The target is an addiction module component from Rhodospirillales; the sequence shown may be one domain of a longer protein. The binder is a nanobody, a single antibody domain that reaches its target mainly through three loops, CDR1, CDR2 and CDR3.

Target sequence: MSDVPVPTRQEIVDLLQAVLEGNSSRLAAAEWAAEVQENIESEDPEAVDPEMWHLLRLAASLDVKSGEAYLHSDNDIRDWIEGRK

Starting nanobody: QVQLVESGGGLVQAGGSLRLSCAASGNLPFIGIVGWYRQTPGSQRELVATIFALPGKGAGNTNYVDSVKGRFTISGDNAKNTVYLQMSSLKPEDTAVYYCNLRQYGNYTPGKDDYWGQGTQVTVSS

Predicted complex (target, then binder):
Amino acid sequence: MSDVPVPTRQEIVDLLQAVLEGNSSRLAAAEWAAEVQENIESEDPEAVDPEMWHLLRLAASLDVKSGEAYLHSDNDIRDWIEGRK
Amino acid sequence: QVQLVESGGGLVQAGGSLRLSCAASGNLPFIGIVGWYRQTPGSQRELVATIFALPGKGAGNTNYVDSVKGRFTISGDNAKNTVYLQMSSLKPEDTAVYYCNLRQYGNYTPGKDDYWGQGTQVTVSS
């Protein structure tokens, strides 16, 4: 059994909201998401919810920068939460 | 810095129940995974159950080892910064020292941190 639980879509939404509110950092979210991705890929990636998987991949990219700014803005995060891409 | 304090252990007859508590002190502004582990003398510490911890949220997703599924329940109370392990239908094989662990991500530097409690003894008599 993996010691990193597979999240639900809603848990990733809650995480993204915590990042927007300053209750979690982009670094923490990205590192957690990357570890979850590795665990899912090593076990059974076809068994997971595709919408959850999509959001997980976006969360894993939260600490990436383009120049001086983050690649994804806070508005991008809001769009992901609301399903607008 | 984070400190974990377990409580709730004790002596119970087989078939009985106990609730363990893991209270966290300090600032927990980051994502974490809380796990219960147990250890008997001469063996390695083994995983029992985990729960996803997110600040300001209720219980997250959980996992259990097969030997405790249906008997143990891990849950959280974010208002008290506390995670519980409700143990029911206890067997002598559940006798062990139970430890709480917090794995925290992105604690202001890259990487993850593990914090451990002191442990609490659970003894199940037949």

Residues are numbered sequentially along each chain as shown, not by an antibody scheme.

The site has three parts. One is the target's loose N-terminal stretch, M1 to T8. The second is a helix presenting E11, D14 and L15. The third is another helix presenting A28, A29, E31, W32 and E35, with S25 in the loop just before it. The surface therefore mixes greasy patches with many acids. In the starting model, CDR1 and CDR2 of the binder cover the greasy parts, while R103 and K112 in CDR3 offer positive charge to the acids.

The structures are models, and every gain, loss or lack of change reported here is a computed estimate, not a measurement. Each variant is compared with the incumbent, the best design so far.

Statement: K57R in CDR2 together with G106N in CDR3 would impair recognition of the target. True?

True, recognition is predicted to be impaired, and the starting design remains the incumbent. There, the binder's K57 packs against the target's D14, and the backbone of G106 hydrogen-bonds to E31. With both replacements, the model finds no reliable placement on the target. Arginine keeps lysine's positive charge, so charge alone doesn't account for the drop, and the pair can't be separated here.

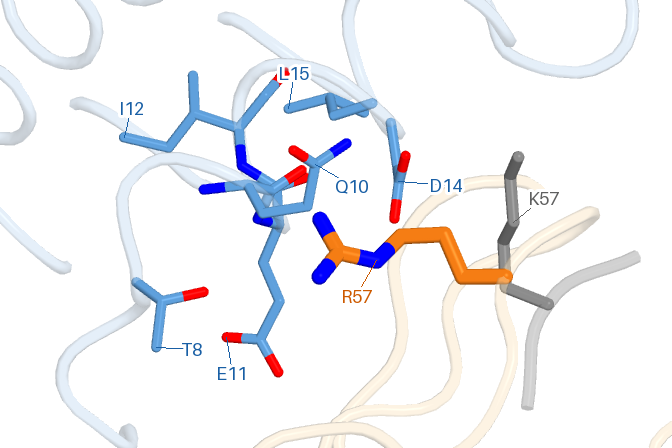
Close-up of K57R, the variant laid onto the earlier design's pose, with the old side chain gray, the new one orange, and target residues T8, Q10, E11, I12, D14 and L15 blue. Here and below, any dashes link polar atoms that lie close in one sampled model; the description keeps to bonds found in a majority of the models.

Does L54Y in CDR2, made together with G106N in CDR3, weaken binding?

No, it is predicted to strengthen it, and both replacements are carried forward. The binder's L54 packs on D14 and L15 of the target; Y54 packs on E11 and D14 instead. N106 loses the backbone hydrogen bond to E31 and makes only light contact with S25, L27 and A28. Nearby, P55 now packs on A18 and N23, and the backbone of N107 hydrogen-bonds to S25. Tyrosine, being partly polar, probably suits an acidic neighborhood better than leucine does, but the gain belongs to the pair.

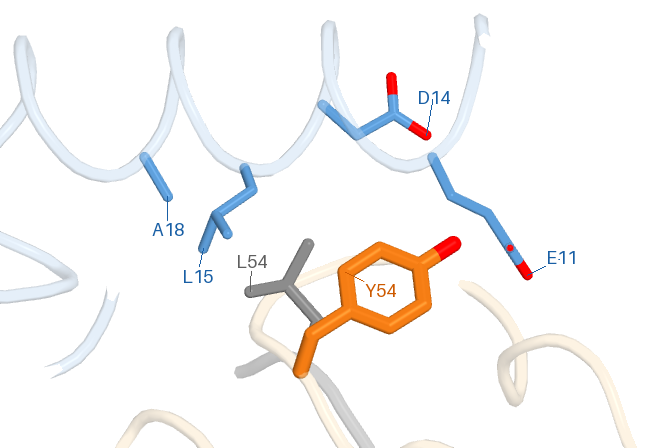
Close-up of L54Y, with target residues E11, D14, L15 and A18.

Will the target be bound less tightly after I31V in CDR1 and K57R in CDR2?

Yes, less tightly, by prediction, so the incumbent stays. Its I31 packs on L15, S24, A28, A29 and W32 of the target, whereas V31 keeps only A28. Position 57 has no steady target contact with either side chain. Valine's smaller size may explain the thinner packing, though this pair doesn't show how much each replacement costs.

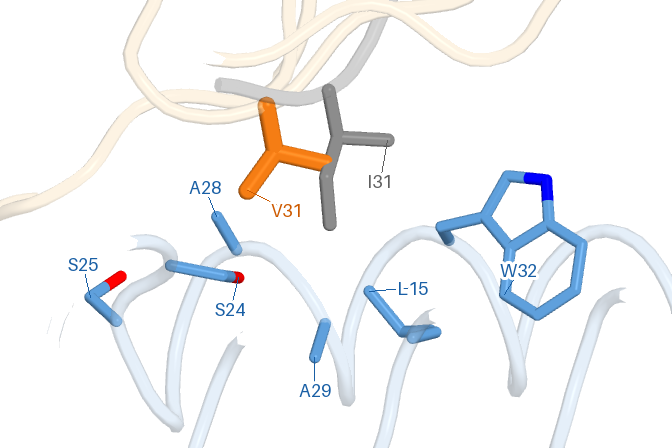
Close-up of I31V, with target residues L15, S24, S25, A28, A29 and W32.

Assess whether I31P, in CDR1, damages binding to the target.

It doesn't; binding is predicted to improve, and P31 joins the incumbent. Proline still packs on the target's L15, A28, A29 and W32, giving up only S24. Around it, the backbone of the binder's F30 gains a hydrogen bond to S24, and P55 trades N23 for L15. The N107 backbone loses its hydrogen bond to S25. Proline is nonpolar, which fits this greasy patch, but isoleucine is too, so the contacts don't fully explain the gain.

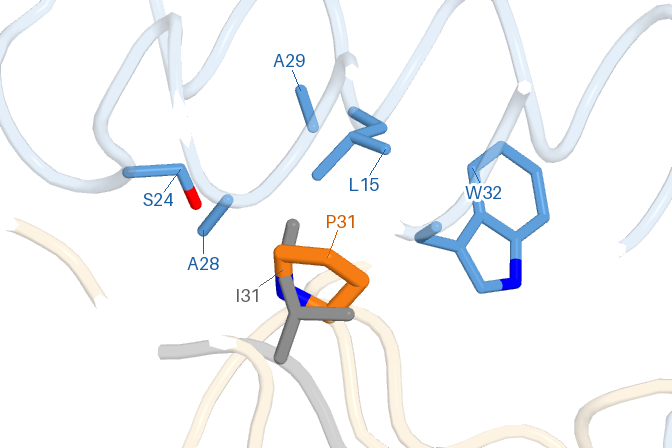
Close-up of I31P, with target residues L15, S24, A28, A29 and W32.

Can the Y105T variant, changed in CDR3, out-bind the incumbent?

No, it is expected to fall far short, and the incumbent is unchanged. The binder's Y105 packs on A28, E31, W32 and E35 of the target and hydrogen-bonds to E35. With threonine there, the variant can't be placed dependably. The likely reason is size: threonine has no aromatic ring to cover that much surface.

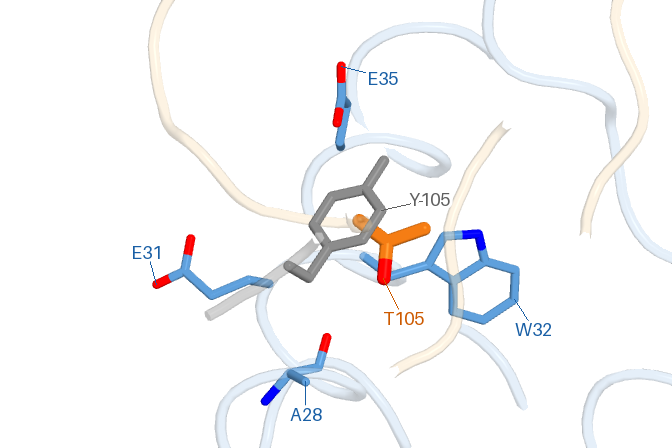
Close-up of Y105T, the variant laid onto the earlier design's pose, with target residues A28, E31, W32 and E35.

Statement: I33Q in CDR1 plus G56A in CDR2 would impair recognition of the target. True?

True, and the predicted impairment is large; neither replacement is kept. I33 of the binder packs on V4 and P5 in the target's N-terminal stretch, while G56 makes only passing contact with D14. The variant yields no settled model of the interface. Polar glutamine is probably a poor match for V4 and P5, but G56A came with it, so the blame can't be assigned.

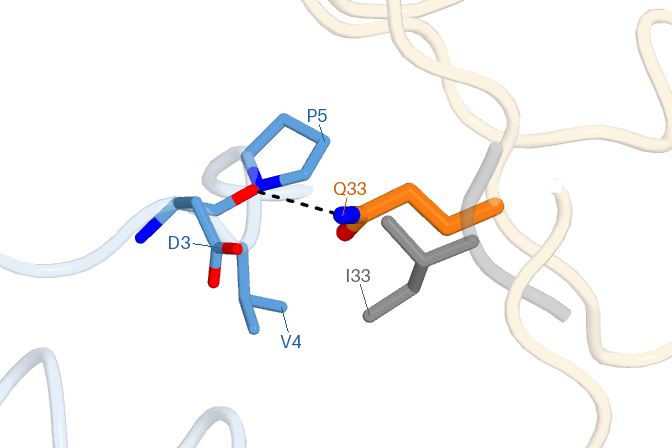
Close-up of I33Q, with target residues D3, V4 and P5.

Does N107I, in CDR3, weaken binding?

Yes, it does, and by a wide margin in the prediction, so N107 stays. In the incumbent, this asparagine packs on the target's S25 and hydrogen-bonds to it. The isoleucine variant has no trustworthy pose. An isoleucine side chain can't hydrogen-bond, which plausibly makes it a poor partner for a serine.

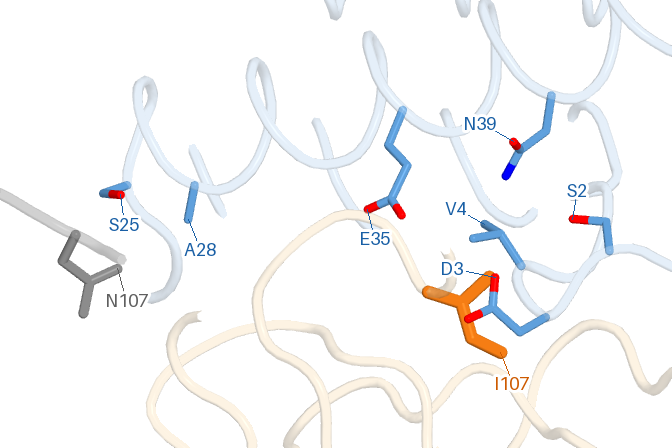
Close-up of N107I, the variant laid onto the earlier design's pose, with target residues S2, D3, V4, S25, A28, E35 and N39.

Will the target be bound less tightly after R103G, in CDR3?

Yes, much less tightly, according to the model, and R103 is retained. This arginine forms salt bridges with two acids of the target, D3 and E35, and so ties the N-terminal stretch to the second helix. Glycine has no side chain to carry a charge, which probably explains why the predicted complex loses its definition.

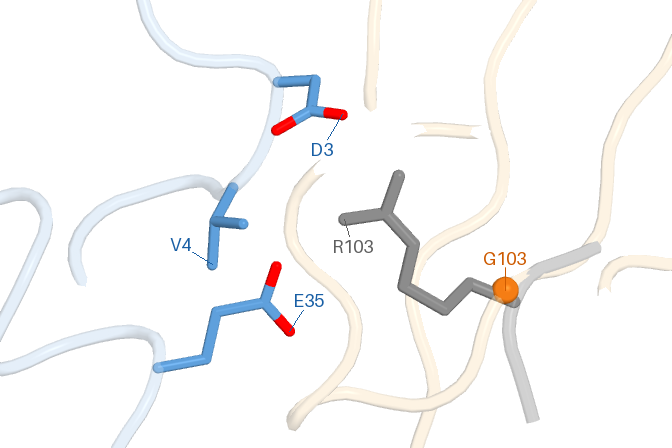
Close-up of R103G, the variant laid onto the earlier design's pose, with target residues D3, V4 and E35.

Assess whether N107D, in CDR3, damages binding to the target.

It doesn't; binding is predicted to improve, and D107 is carried forward. Its own contacts look the same as before: like N107, it packs on the target's S25 and hydrogen-bonds to it. The visible change is elsewhere. The binder's F30 now packs on D14, L15 and A18, while P55 lets go of L15. The better seating of F30 may account for the gain, but the contacts don't show how position 107 would cause it.

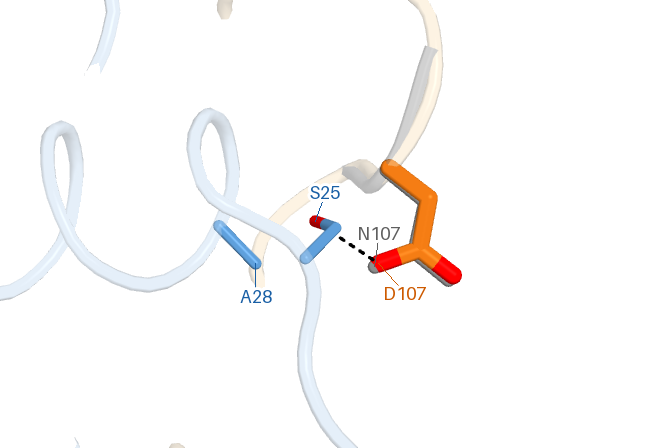
Close-up of N107D, with target residues S25 and A28.

Can the Y105Q variant, changed in CDR3, out-bind the incumbent?

No, it is predicted to fall far short, so Y105 stays. The tyrosine still packs on A28, E31, W32 and E35 of the target, with its hydrogen bond to E35. Glutamine is polar and can hydrogen-bond, yet the variant has no dependable pose. Like threonine before it, glutamine lacks an aromatic ring, and that shared lack is the likeliest reason both fail in the model.

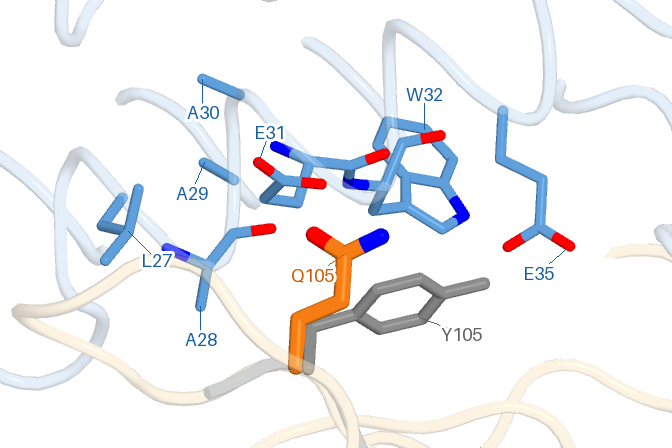
Close-up of Y105Q, the variant laid onto the earlier design's pose, with target residues L27, A28, A29, A30, E31, W32 and E35.

Statement: P31V, in CDR1, would impair recognition of the target. True?

True, recognition is predicted to be badly impaired, and the incumbent keeps P31. The proline packs on L15, A28, A29 and W32 of the target; with valine, no convincing arrangement emerges. Both side chains are nonpolar, so greasiness alone isn't enough at this position. The contacts don't reveal what else proline supplies.

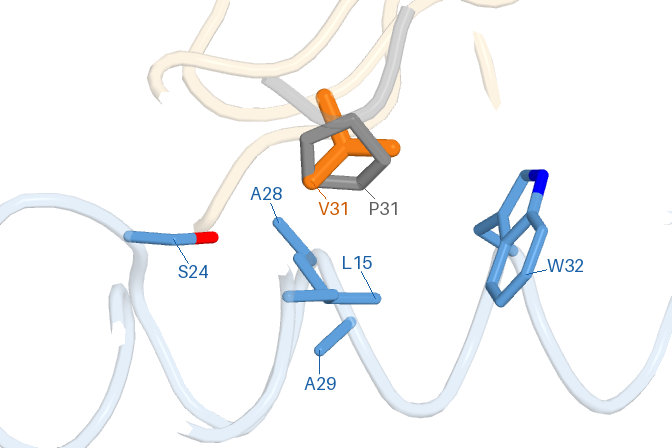
Close-up of P31V, with target residues L15, S24, A28, A29 and W32.

Does Y54L, in CDR2, weaken binding?

Yes, it does, severely by prediction, and Y54 is kept. The tyrosine packs on E11 and D14 of the target and hydrogen-bonds to D14. Leucine, the residue the starting design had here, leaves the variant without a reliable pose. It can't hydrogen-bond through its side chain, which likely matters beside two acids. This time position 54 changes alone, so the preference for tyrosine is its own, at least in this incumbent.

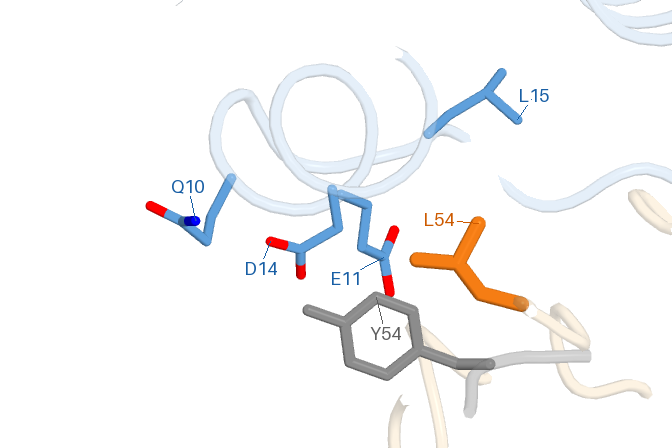
Close-up of Y54L, with target residues Q10, E11, D14 and L15.

Will the target be bound less tightly after F30S, in CDR1?

Yes, far less tightly in the prediction, so F30 remains. Its ring packs on D14, L15 and A18 of the target, and its backbone hydrogen-bonds to S24. S30 keeps the backbone bond but loses all of that packing. The binder's F52 shifts as well, leaving E11 and picking up P5, P7 and V36, which evidently doesn't make up the loss. Serine is probably just too small and polar to fill the place of a phenylalanine.

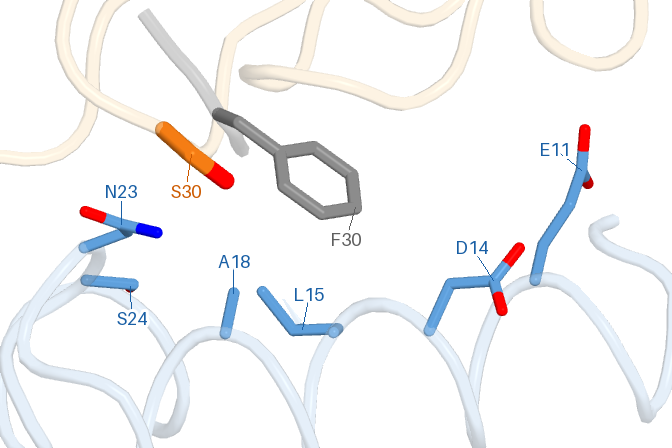
Close-up of F30S, with target residues E11, D14, L15, A18, N23 and S24.

Assess whether K57R, in CDR2 and now on its own, damages binding to the target.

It does; binding is predicted to suffer, though less drastically than with F30S, and K57 stays. Neither lysine nor arginine holds a steady contact with the target here, and both are positively charged. The contacts offer no explanation.

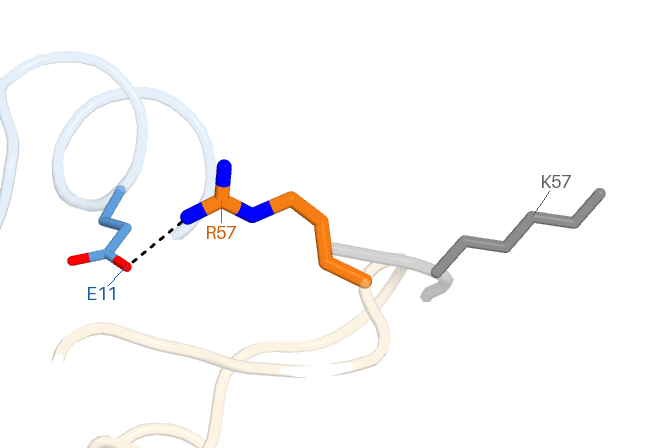
Close-up of K57R, with target residue E11.

Can the variant carrying P31V in CDR1 and K57R in CDR2 out-bind the incumbent?

No, it falls far short in the prediction, and the incumbent stands. V31 keeps only W32 of the four target residues that P31 packs on, and the binder's F30 loses D14, L15 and A18. R57 does gain a salt bridge with D14, but it doesn't rescue the variant. P31V alone already brings a large predicted loss against this same incumbent, probably because the greasy contacts matter more than one added charge pair.

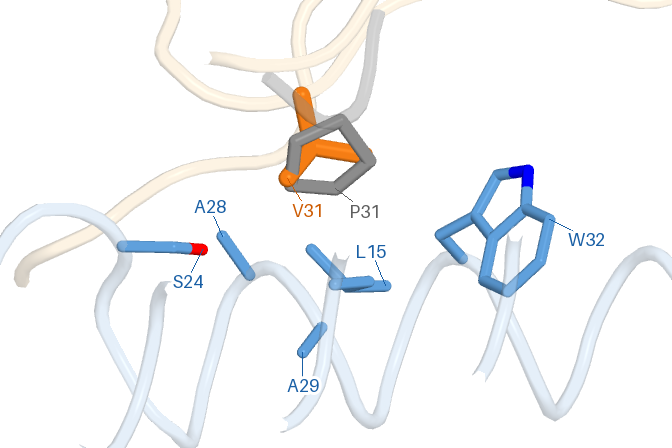
Close-up of P31V, with target residues L15, S24, A28, A29 and W32.

Statement: A53G, in CDR2, would impair recognition of the target. True?

True, and the predicted impairment is large, so A53 is kept. Neither residue has a steady contact with the target, so the contacts don't explain the result. It is a reminder that a loop position can matter without touching the partner.

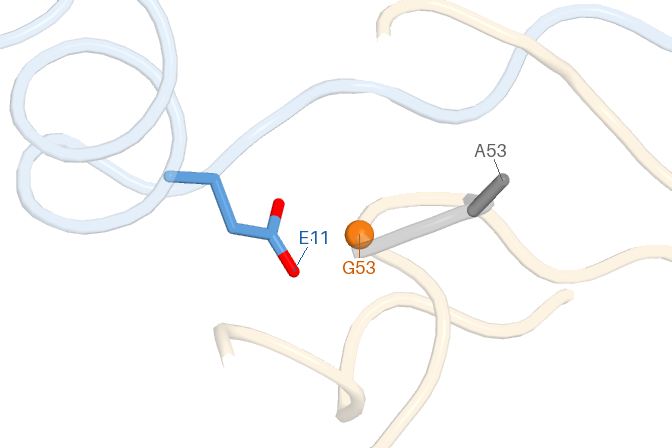
Close-up of A53G, the old binder laid onto the new pose, with target residue E11.

Does I51A, in CDR2, weaken binding?

Yes, it does, by a large predicted margin, and I51 stays. The isoleucine only grazes P5 of the target, so little direct contact is at stake, yet the alanine variant has no firm pose. Alanine is much smaller, and the lost bulk may matter within the binder itself, but the contacts can't confirm that.

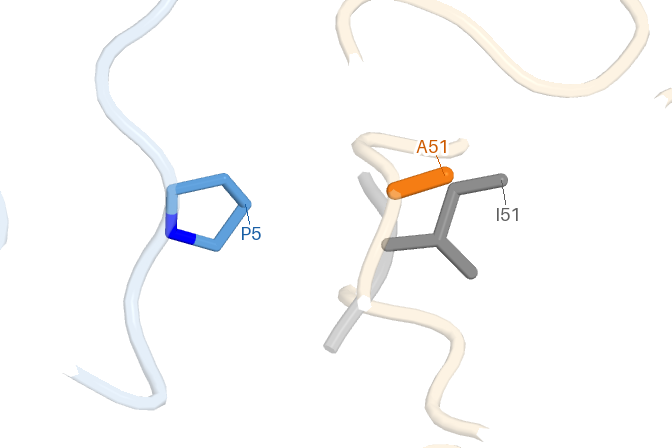
Close-up of I51A, with target residue P5.

Will the target be bound less tightly after F30S in CDR1 and K57R in CDR2?

Yes, far less tightly, as modelled, and neither replacement is adopted. The variant gives up the packing of F30 on D14, L15 and A18 of the target, and no dependable pose replaces it. K57 had no steady contact to lose. F30S alone already carries a large predicted penalty, so losing the aromatic ring is probably the main problem.

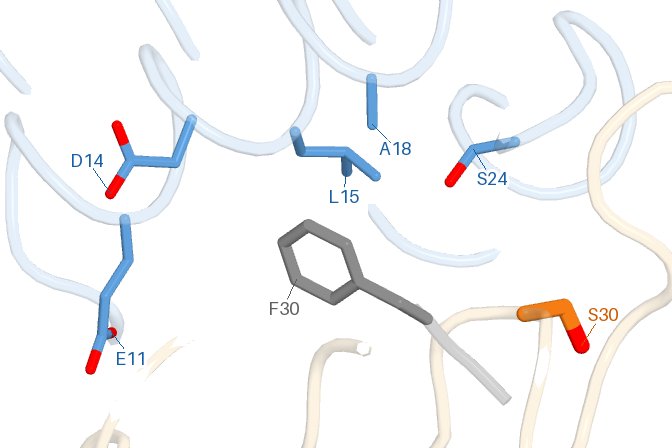
Close-up of F30S, the variant laid onto the earlier design's pose, with target residues E11, D14, L15, A18 and S24.

The best design overall is the incumbent that emerged with N107D. It differs from the start by I31P, L54Y, G106N and N107D, is predicted to bind far better, and has a confidently modelled interface.

Final nanobody: QVQLVESGGGLVQAGGSLRLSCAASGNLPFPGIVGWYRQTPGSQRELVATIFAYPGKGAGNTNYVDSVKGRFTISGDNAKNTVYLQMSSLKPEDTAVYYCNLRQYNDYTPGKDDYWGQGTQVTVSS

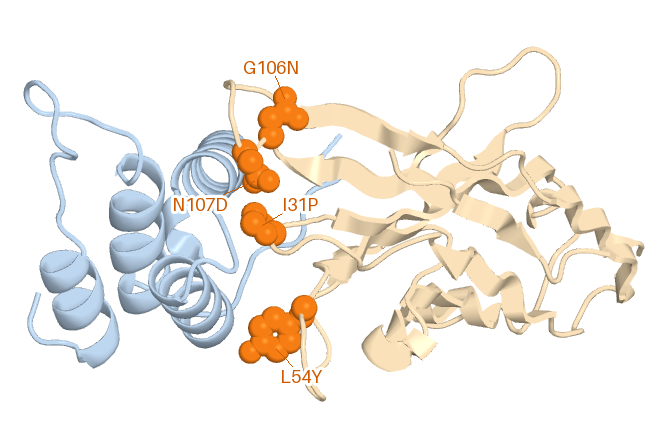
The whole final complex, target pale blue and binder pale orange, with the side chains that differ from the start as orange spheres.

What does this target want from a binder? The predictions favor nonpolar and aromatic side chains over the greasy surface between the two helices. F30 covers L15 and A18, P31 covers L15, A28, A29 and W32, and Y105 spans A28 to E35. Serine at 30, and threonine or glutamine at 105, are best avoided. At 31, proline is favored over isoleucine and valine, for reasons the contacts leave open.

Beside the acids, the predictions favor side chains that can answer them: R103 for D3 and E35, and Y54 for E11 and D14. Glycine at 103 and leucine at 54 both look costly. K112 also forms a salt bridge with E35, although no variant tests it. Positive charge isn't a cure-all, since K57R is unfavorable alone and in every pairing tried. Facing S25, position 107 favors a side chain that can hydrogen-bond, with aspartate ahead of asparagine and isoleucine far behind.

The target's N-terminal stretch is held by I33 on V4 and P5, and by T50, N61 and N63, whose side chains hydrogen-bond to its backbone. Keeping I33 nonpolar seems prudent, but glutamine was tried only alongside G56A. G106N is also unresolved, having appeared in one losing pair and one winning pair. Finally, I51 and A53 are best left alone: they scarcely touch the target, yet changing either is predicted to be very costly.